Student: Which surface of the target does the nanobody cover at the start? The target is aminomethyltransferase, the glycine cleavage system T protein, from Solirubrobacterales, possibly only one domain of it. These are the starting sequences.
Target sequence: MRAARAAGPAERLVPFVITGGGIARAGDPVVGGGEVTSGTHSPSLGVGIGMAYLPAGTARVGNRFEIDVRGRIRTAEVRTKPLYVRPEQPLA
Starting nanobody sequence: EVQLVESGGGLVQAGGSLRLFCAASGFTVSSHYIAWLRQAPGKRREWVALIRPDGDTVYADSVKDRFTISRDNAKNTVSLQMNSLKPEDTAIYFCARWSTDEPPLWGQGTQVTVSS

The two are predicted to dock like this:
């Protein structure tokens, strides 16, 4: 595991999706505070997903945030579990 | 030609205020992410403030409630109002346009020095 940042009183660890394409990696900064702790592509969702520490005031489900992926902005959105635990069932 | 030019830097006493300006040419600031970053000697460049295309803003915790990023679409400028300045705010301040598909466009930077 990359150097994980312990959650302080002002930060929460949240799952996220990337809404505009791309993949974030552990250690990528969150604009305004926080950082990505894991990132991968979700074949079932068709987008990048991951976990990040965010300032607690911005850690609401549905909240938008930006990740600095080595000089490129990627827009992410806070989601709920079980985002990355199980494959989504397709609608039949 | 596409460029950003910063201005407004200088020397100021701790507790004072300063306003930085970022003038854009060749593109419209309201269509892009525009940010202020800063770099102190011997340190990494860090995010200070961001204004999104929709006008929403994001601040680093260290400057929240003291700095305000704002956009003037008529003048095609972005500014950073810096209040309650501290010696640790001393840095070169850069205006930047950020995108999803291209490297950032940087201004030349403007020095802010806060003396105790």
């Amino acid at each position: 595991m990359r150097a994980a940042r312990a959650a302080g009183p002002a930060e929460r660890l949240v799952p996220f999706v990337i809404t505009g394409g791309g993949i974030a990696r552990a250690g990528d900064p969150v604009v305004g505070g926080g950082e990505v702790t894991s990132g991968t592509h979700s074949p079932s969702l068709g987008v990048g997903i991951g976990m990040a520490y965010l300032p607690a005031g911005t850690a609401r489900v549905g909240n938008r945030f930006e990740i600095d992926v080595r000089g490129r902005i990627r827009t992410a959105e806070v989601r709920t579990k079980p985002l990355y635990v199980r494959p989504e069932q397709p609608l039949a | 030609e596409v460029q950003l030019v910063e201005s407004g830097g200088g020397l100021v006493q701790a507790g004072g205020s300063l306003r930085l300006f970022c003038a854009a040419s060749g593109f419209t600031v309201s269509s892009h992410y525009i940010a202020w970053l800063r770099q102190a000697p011997g340190k990494r460049r860090e995010w200070v403030a961001l204004i999104r295309p929709d006008g929403d803003t994001v601040y680093a915790d260290s400057v929240k409630d003291r700095f305000t990023i704002s956009r003037d679409n008529a003048k095609n400028t972005v500014s950073l109002q810096m209040n309650s300045l501290k010696p640790e705010d001393t840095a070169i301040y850069f205006c930047a346009r950020w995108s999803t598909d291209e490297p950032p466009l940087w201004g030349q930077g403007t020095q802010v020095t806060v003396s105790s």

Tutor: It covers a mixed patch built largely from strand residues, with Val31 and Gly71 in loops. Target Val31 and Ile73 are greasy, Glu66 and Asp68 are negative, and Arg64, Arg72 and Arg74 are positive. The structures and the shifts in binding alike are predictions, not measurements. Residues are numbered sequentially along each chain, not by an antibody scheme.

On the nanobody, Tyr33 in CDR1 lies against target Glu66 and Ile73 and hydrogen-bonds to Thr75. Framework Trp47, with Leu50 and Val58 of CDR2, covers target Val31. Arg52, also in CDR2, forms a salt bridge with target Glu66, while Asp54 forms one with target Arg64. CDR3 runs along target residues 71 to 74: Trp98 supplies a broad aromatic surface, and the backbones of Ser99 and Thr100 hydrogen-bond to Ile73 and Arg74.

Student: Take three CDR2 mutations together: Arg52Tyr + Asp56Gln + Tyr59Gln. What happens?

Tutor: This variant is computed to be strongly unfavorable, so the parent sequence stays as it was. In the parent, Arg52 pairs with target Glu66 and also hydrogen-bonds to the backbone of target Arg64, despite the like charge there. Asp56 and Tyr59 make only slight contact, with target Arg64 and Gly32. For the variant, the model finds no placement reliable enough to read contacts from. One likely factor is that tyrosine has no positive charge to offer Glu66, but the three mutations can't be separated.

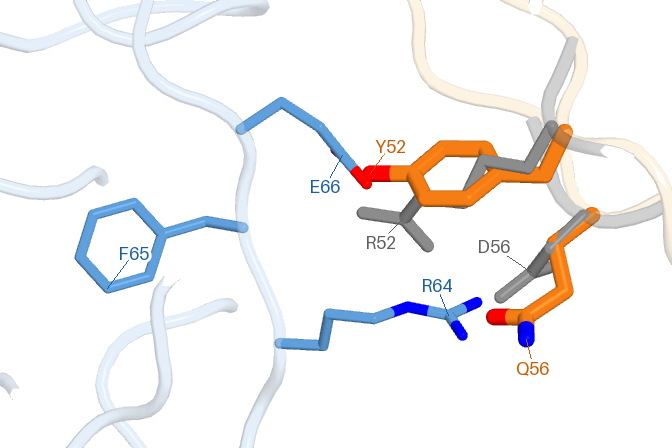
Arg52Tyr and Asp56Gln laid onto the earlier design's pose, near target Arg64, Phe65 and Glu66; old side chains are gray, new ones orange and target residues blue. The close-ups each come from a single predicted structure, whose polar contacts are dashed; a bond that most other predictions lack is treated as absent in the text.

Student: What about one mutation in each CDR: Tyr33Lys + Asp54Ala + Ser99Arg?

Tutor: Strongly unfavorable again, by computation, and the parent sequence is kept. Tyr33 lies on target Glu66 and Ile73, Asp54 pairs with target Arg64, and Ser99 bonds to target Ile73 through its backbone. None of this can be traced in the variant, whose predicted position is too uncertain. Alanine can't replace the charge of Asp54, which may contribute, though the blame can't be divided among the three.

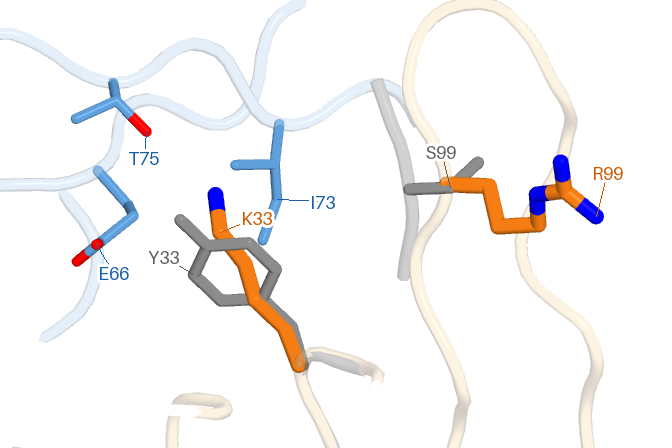
Tyr33Lys and Ser99Arg laid onto the earlier design's pose, near target Glu66, Ile73 and Thr75.

Student: Now His32Asp + Trp98Tyr + Glu102Arg, one in CDR1 and two in CDR3. How does that fare?

Tutor: It is computed to be favorable, and all three mutations carry forward into a new parent sequence. Tyr98 still covers target Gly71 and Ile73 but gives up Trp98's contact with Asp68. Framework Trp47 now reaches target Ile73 as well. Residue 32 has no lasting target contact before or after, and residue 102 only grazes target Gly71 and Arg72 either way. The contacts don't really account for the gain: a positive charge near target Arg72 is not an obvious improvement. No single mutation can claim the credit.

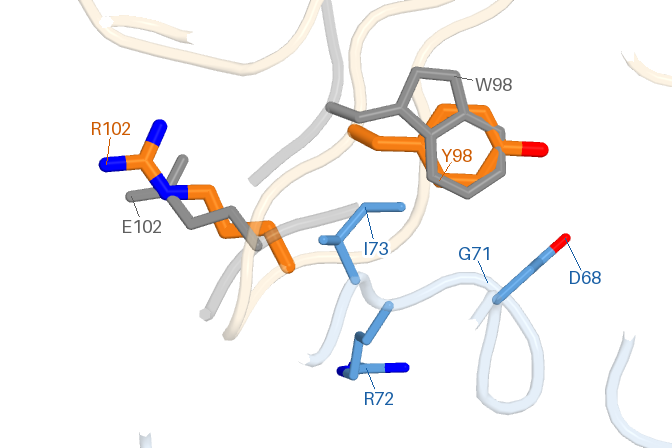
Trp98Tyr and Glu102Arg, near target Asp68, Gly71, Arg72 and Ile73.

Student: Two conservative swaps next, Leu50Ile + Arg102Lys. Does the interface notice?

Tutor: The pair is computed to be unfavorable, so Leu50 and Arg102 remain. Yet the listed contacts look much the same. Ile50 still rests on target Val31, Lys102 touches Gly71 and Arg72 as lightly as arginine did, and Arg52 even gains a hydrogen bond to the backbone of target Arg64. Nothing in these contacts explains the loss, and the two mutations aren't tested apart here.

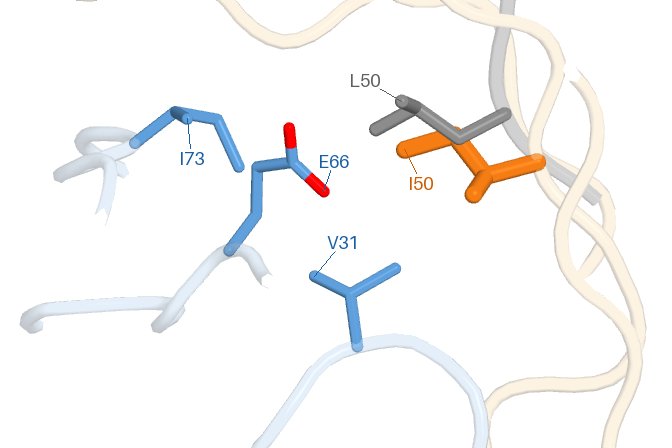
Leu50Ile, near target Val31, Glu66 and Ile73.

Student: Suppose two tyrosines become greasy, non-aromatic residues: Tyr33Met + Tyr59Ile.

Tutor: That is strongly unfavorable in the computation, and the parent sequence doesn't change. Before the swap, Tyr33 covers target Glu66 and Ile73, while Tyr59 has only a glancing contact with target Gly32. Afterwards the predicted complex is too uncertain to assign contacts. Methionine is greasy but has no aromatic ring, so greasiness alone may not be enough at position 33. Ile59 could also share in the loss.

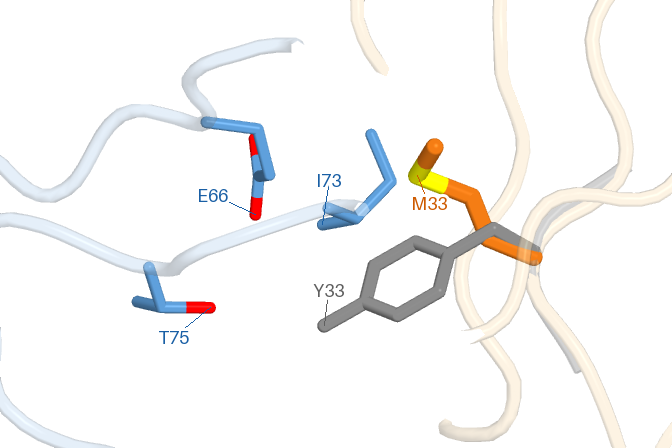
Tyr33Met laid onto the earlier design's pose, near target Glu66, Ile73 and Thr75.

Student: Here is a single mutation near the end of CDR3: Pro104Ala. What does it do?

Tutor: On its own it is computed to be favorable, so Ala104 joins the parent sequence. Pro104 simply rests against target Gly71. Ala104 keeps that contact and adds a hydrogen bond between its backbone and that of Gly71. Alanine has a backbone N–H that proline lacks, which may be why the smaller residue suits this spot. Elsewhere, Leu50 now also touches target Glu66 and Tyr98 touches Arg72, while Trp47 lets go of Ile73.

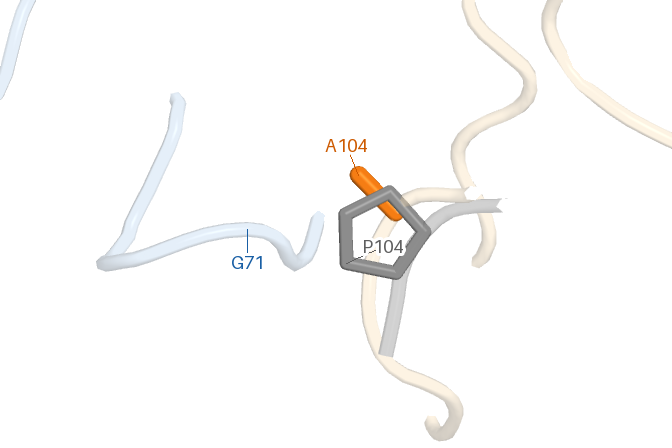
Pro104Ala, near target Gly71.

Student: Back to CDR1, with Tyr33Asp by itself?

Tutor: This one is computed to be strongly unfavorable, and Tyr33 stays. Because nothing else changes, the result belongs to position 33. The tyrosine's contacts with target Glu66 and Ile73 have no dependable replacement, since the model can't place the variant with any assurance. Aspartate is small and charged, with no ring to cover Ile73, and that probably matters.

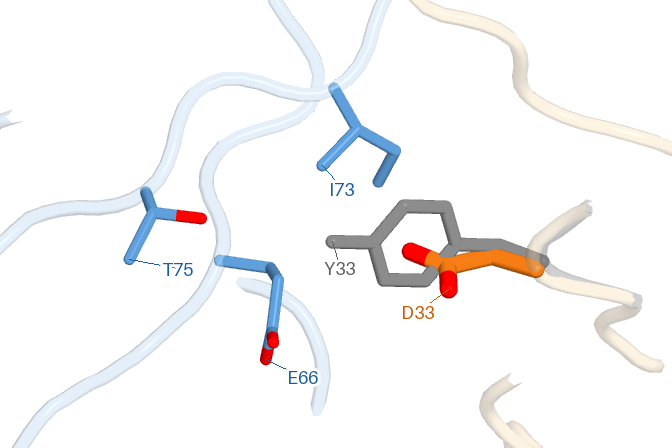
Tyr33Asp laid onto the earlier design's pose, near target Glu66, Ile73 and Thr75.

Student: And two prolines in CDR3, Arg102Pro + Ala104Pro?

Tutor: Strongly unfavorable, according to the computation, and neither proline is kept. Ala104 had its backbone hydrogen bond to target Gly71, and Arg102 a light touch on Gly71 and Arg72; the variant has no trustworthy pose in which to look for either. Pro104 alone would just restore the previous parent, which did have a readable interface. The size of the drop therefore points to Pro102, alone or in combination with Pro104.

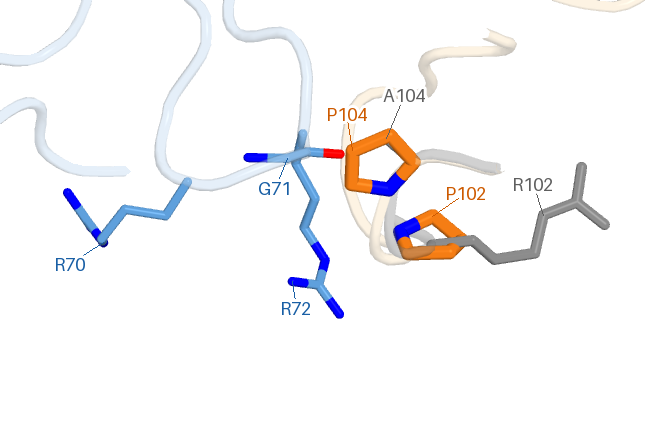
Ala104Pro and Arg102Pro laid onto the earlier design's pose, near target Arg70, Gly71 and Arg72.

Student: What if three contact residues change at once: Tyr33Val + Leu50Phe + Ala104Gly?

Tutor: The variant is computed to be strongly unfavorable, leaving the parent sequence intact. The parent has Tyr33 on target Glu66 and Ile73, Leu50 on Val31 and Glu66, and Ala104 bonded to Gly71. No dependable interface emerges after the change. Valine, like the other replacements at 33, lacks an aromatic ring, which is a plausible cause. Phe50 and Gly104 can't be judged from this mixture.

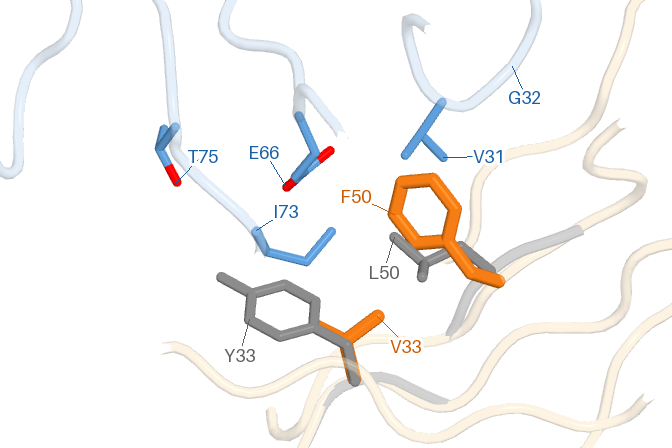
Leu50Phe and Tyr33Val laid onto the earlier design's pose, near target Val31, Gly32, Glu66, Ile73 and Thr75.

Student: Does Tyr33Asp behave differently when paired with Arg102Ile?

Tutor: No, the pair is also computed to be strongly unfavorable, and the parent sequence holds. Tyr33's cover over target Glu66 and Ile73 is again removed, along with Arg102's faint contact with Gly71 and Arg72, and again no pose is reliable. Since Asp33 alone already gives a strongly unfavorable result, the pair says little about Ile102, except that it doesn't visibly rescue the aspartate.

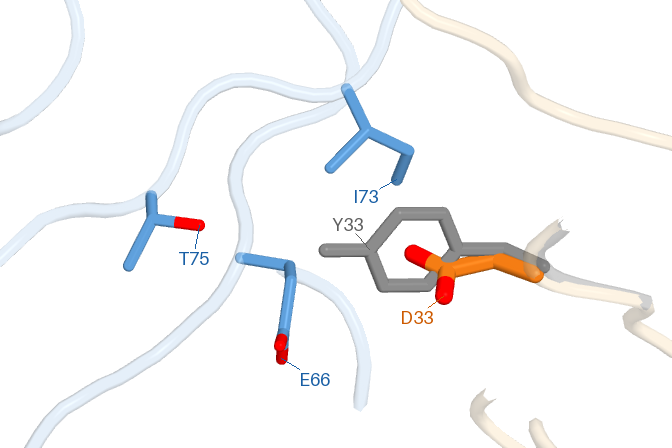
Tyr33Asp laid onto the earlier design's pose, near target Glu66, Ile73 and Thr75.

Student: Consider Leu50Ile + Ser99Asn + Arg102Leu, which leaves Tyr33 alone.

Tutor: It is computed to be unfavorable, though not strongly so, and none of the three is adopted. Ile50 keeps target Val31 but loses Glu66. Asn99 preserves the backbone pairing with target Ile73, and Leu102 still only skims Gly71 and Arg72. Around them, Val58 loses Val31 and Tyr98 loses Arg72, while the backbone of Asp101 gains a hydrogen bond to Arg72. The lost packing may outweigh that new bond, but the result can't be pinned on one mutation.

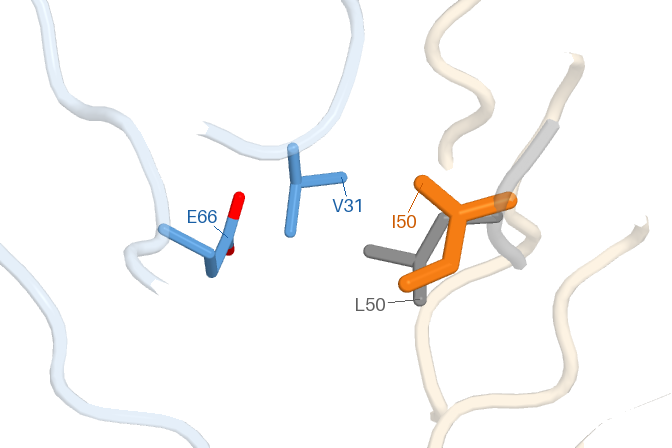
Leu50Ile, near target Val31 and Glu66.

Student: How much does the CDR3 tyrosine matter? Try Tyr98Ser alone.

Tutor: Tyr98Ser is computed to be strongly unfavorable, and here the effect is isolated. In the parent sequence, which keeps its tyrosine, Tyr98 hydrogen-bonds to target Asp68 and lies across Asp68, Gly71, Arg72 and Ile73. With serine, the model offers no secure placement. Serine still has a hydroxyl but is far smaller and has no ring, so it probably can't cover the same surface.

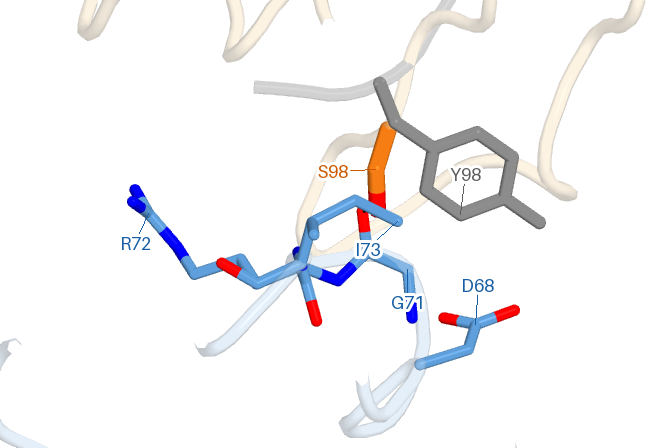
Tyr98Ser, near target Asp68, Gly71, Arg72 and Ile73.

Student: Thr100 bonds through its backbone. What does a large side chain do there, as in Thr100Tyr?

Tutor: It reaches more of the target, yet the mutation is computed to be unfavorable, and Thr100 is retained. The backbone hydrogen bond to target Arg74 survives. Tyr100 also packs against Gly20, Gly21 and Arg74, and its side chain hydrogen-bonds to the backbone of both glycines. These contacts would suggest a gain, so they don't explain the result. A longer contact list is no guarantee of a better prediction.

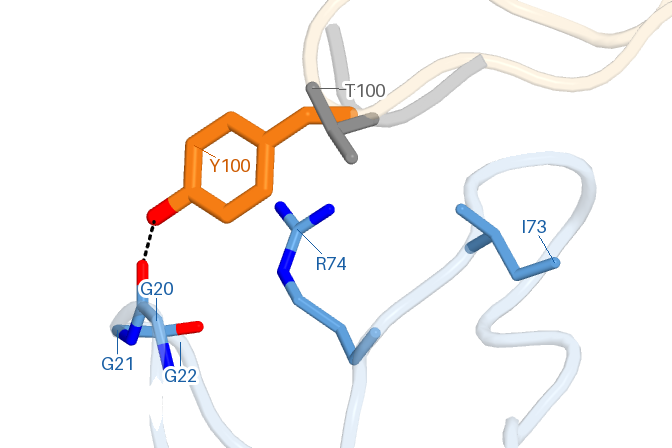
Thr100Tyr, near target Gly20, Gly21, Gly22, Ile73 and Arg74.

Student: What about Ile34Met + Asp56Ser, where neither residue holds a steady contact with the target?

Tutor: The pair is computed to be favorable, and both mutations enter the parent sequence. Met34 and Ser56 make no steady contact either. What changes is framework Trp47, which gains a hydrogen bond to target Asp68 and packs on Ile73. The benefit may therefore be indirect, but the contacts don't show how it arises or which mutation matters.

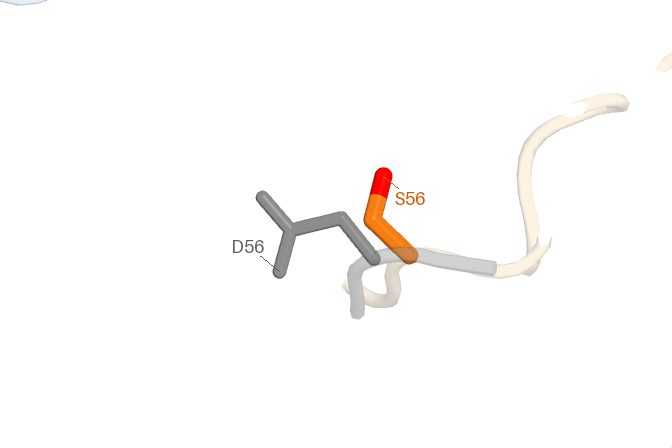
Asp56Ser, with no target residue close enough to be drawn.

Student: Could histidine stand in for arginine in Arg52His + Arg102Glu?

Tutor: Not according to the computation, which finds the variant unfavorable; both arginines stay. Arg52 packs on target Glu66 and forms a salt bridge with it, whereas His52 is left with a hydrogen bond. Histidine is usually mostly uncharged near neutral pH, so a weaker attraction to Glu66 is a reasonable inference. Glu102 makes the same slight contact with Gly71 and Arg72, and the backbone of Asp101 gains a hydrogen bond to Arg72. The share owed to each mutation is unknown.

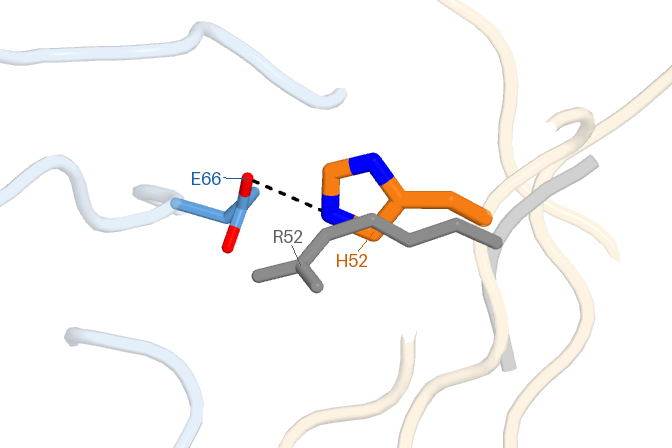
Arg52His, near target Glu66.

Student: Now put charges into two packing positions, Leu50Lys + Tyr98Glu.

Tutor: This is computed to be strongly unfavorable, and the parent sequence is unchanged. Leu50 had covered target Val31 and Glu66, and Tyr98 had covered Asp68, Gly71, Arg72 and Ile73 while hydrogen-bonding to Asp68. The variant's pose is too doubtful to show what replaces them. Glutamate, like serine, has no aromatic ring, which may explain much of the loss, but Lys50 isn't cleared.

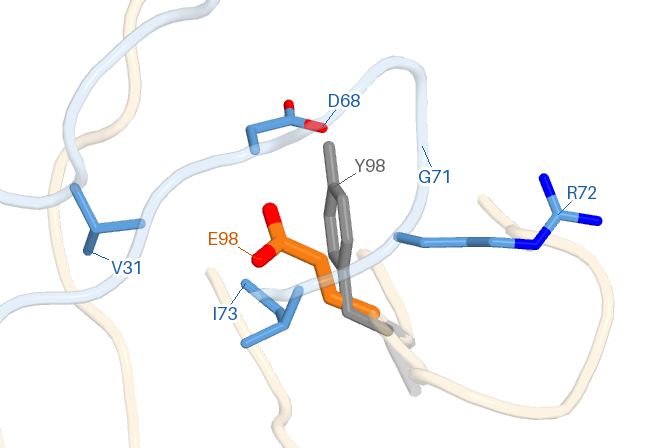
Tyr98Glu laid onto the earlier design's pose, near target Val31, Asp68, Gly71, Arg72 and Ile73.

Student: And Tyr59Asn + Thr100Asp, with a negative charge near target Arg74?

Tutor: Computed to be unfavorable, the pair is set aside. Asp100 keeps the backbone hydrogen bond to target Arg74, and Asn59 brushes Gly32 much as tyrosine did. Nearby, Ala60 packs on Gly32 and Asp61 forms a backbone-to-backbone hydrogen bond with it. Old contacts persist and new ones appear, so the contacts leave the result unexplained.

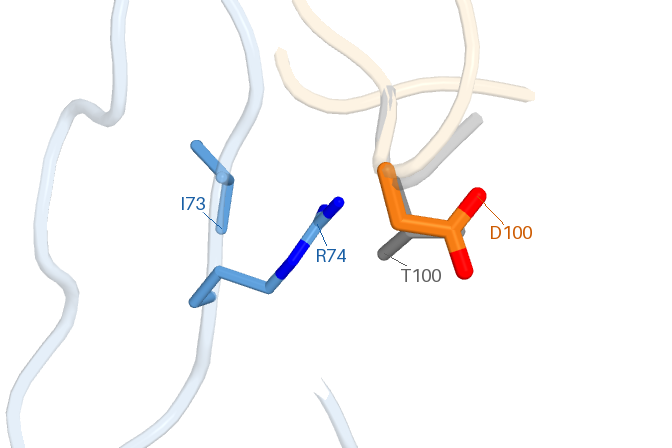
Thr100Asp, near target Ile73 and Arg74.

Student: Which sequence is the overall best, then?

Tutor: It is the parent sequence set by Ile34Met + Asp56Ser. Relative to the start it carries His32Asp, Ile34Met, Asp56Ser, Trp98Tyr, Glu102Arg and Pro104Ala. Together these are computed to be strongly favorable, with moderate confidence in the predicted interface.
Final nanobody sequence: EVQLVESGGGLVQAGGSLRLFCAASGFTVSSDYMAWLRQAPGKRREWVALIRPDGSTVYADSVKDRFTISRDNAKNTVSLQMNSLKPEDTAIYFCARYSTDRPALWGQGTQVTVSS

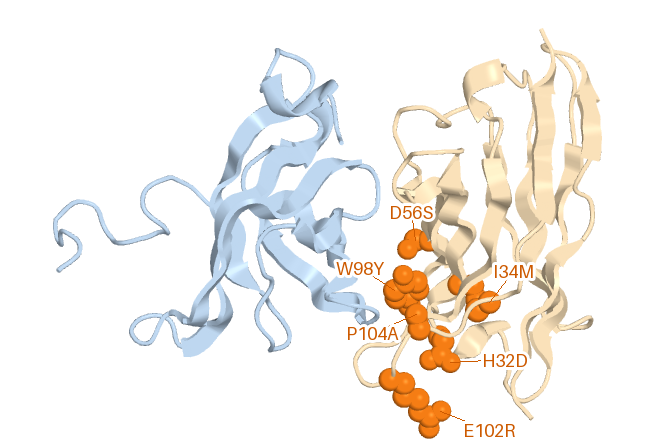
The whole final complex, with the target pale blue, the nanobody pale orange and the side chains that differ from the start shown as orange spheres.

Student: What does this target want from a binder?

Tutor: The predictions favor aromatic residues at two positions. Tyr33 covers target Ile73, and aspartate there is strongly unfavorable even alone; lysine, methionine and valine appear only in strongly unfavorable combinations. Position 98 wants a broad ring over target Gly71 and Ile73. Tyrosine, which can also bond to Asp68, sits in the best design, and serine alone is strongly unfavorable.

At position 52, a full positive charge facing target Glu66 looks preferable, since the tyrosine and histidine variants both fare worse, though each had company. Leucine at 50 suits the greasy contact with target Val31. Isoleucine, phenylalanine and lysine all appear in unfavorable variants, never alone. Trp47 and Val58 also cover Val31 but were never varied.

Along target Gly71 to Arg74, the CDR3 backbone does much of the work. Small Ala104 is favored over proline, while Thr100 is best left alone: tyrosine is unfavorable by itself, and aspartate is unfavorable alongside Asn59. At 102, arginine is in the best design, but its contact is slight and its own contribution unproven; proline looks especially risky.

So the predictions favor keeping the two rings, the charge facing Glu66 and the CDR3 backbone pairing. They advise against small or charged replacements for the tyrosines, and against trusting extra contacts as proof of improvement. Whether any of these designs really binds remains unknown.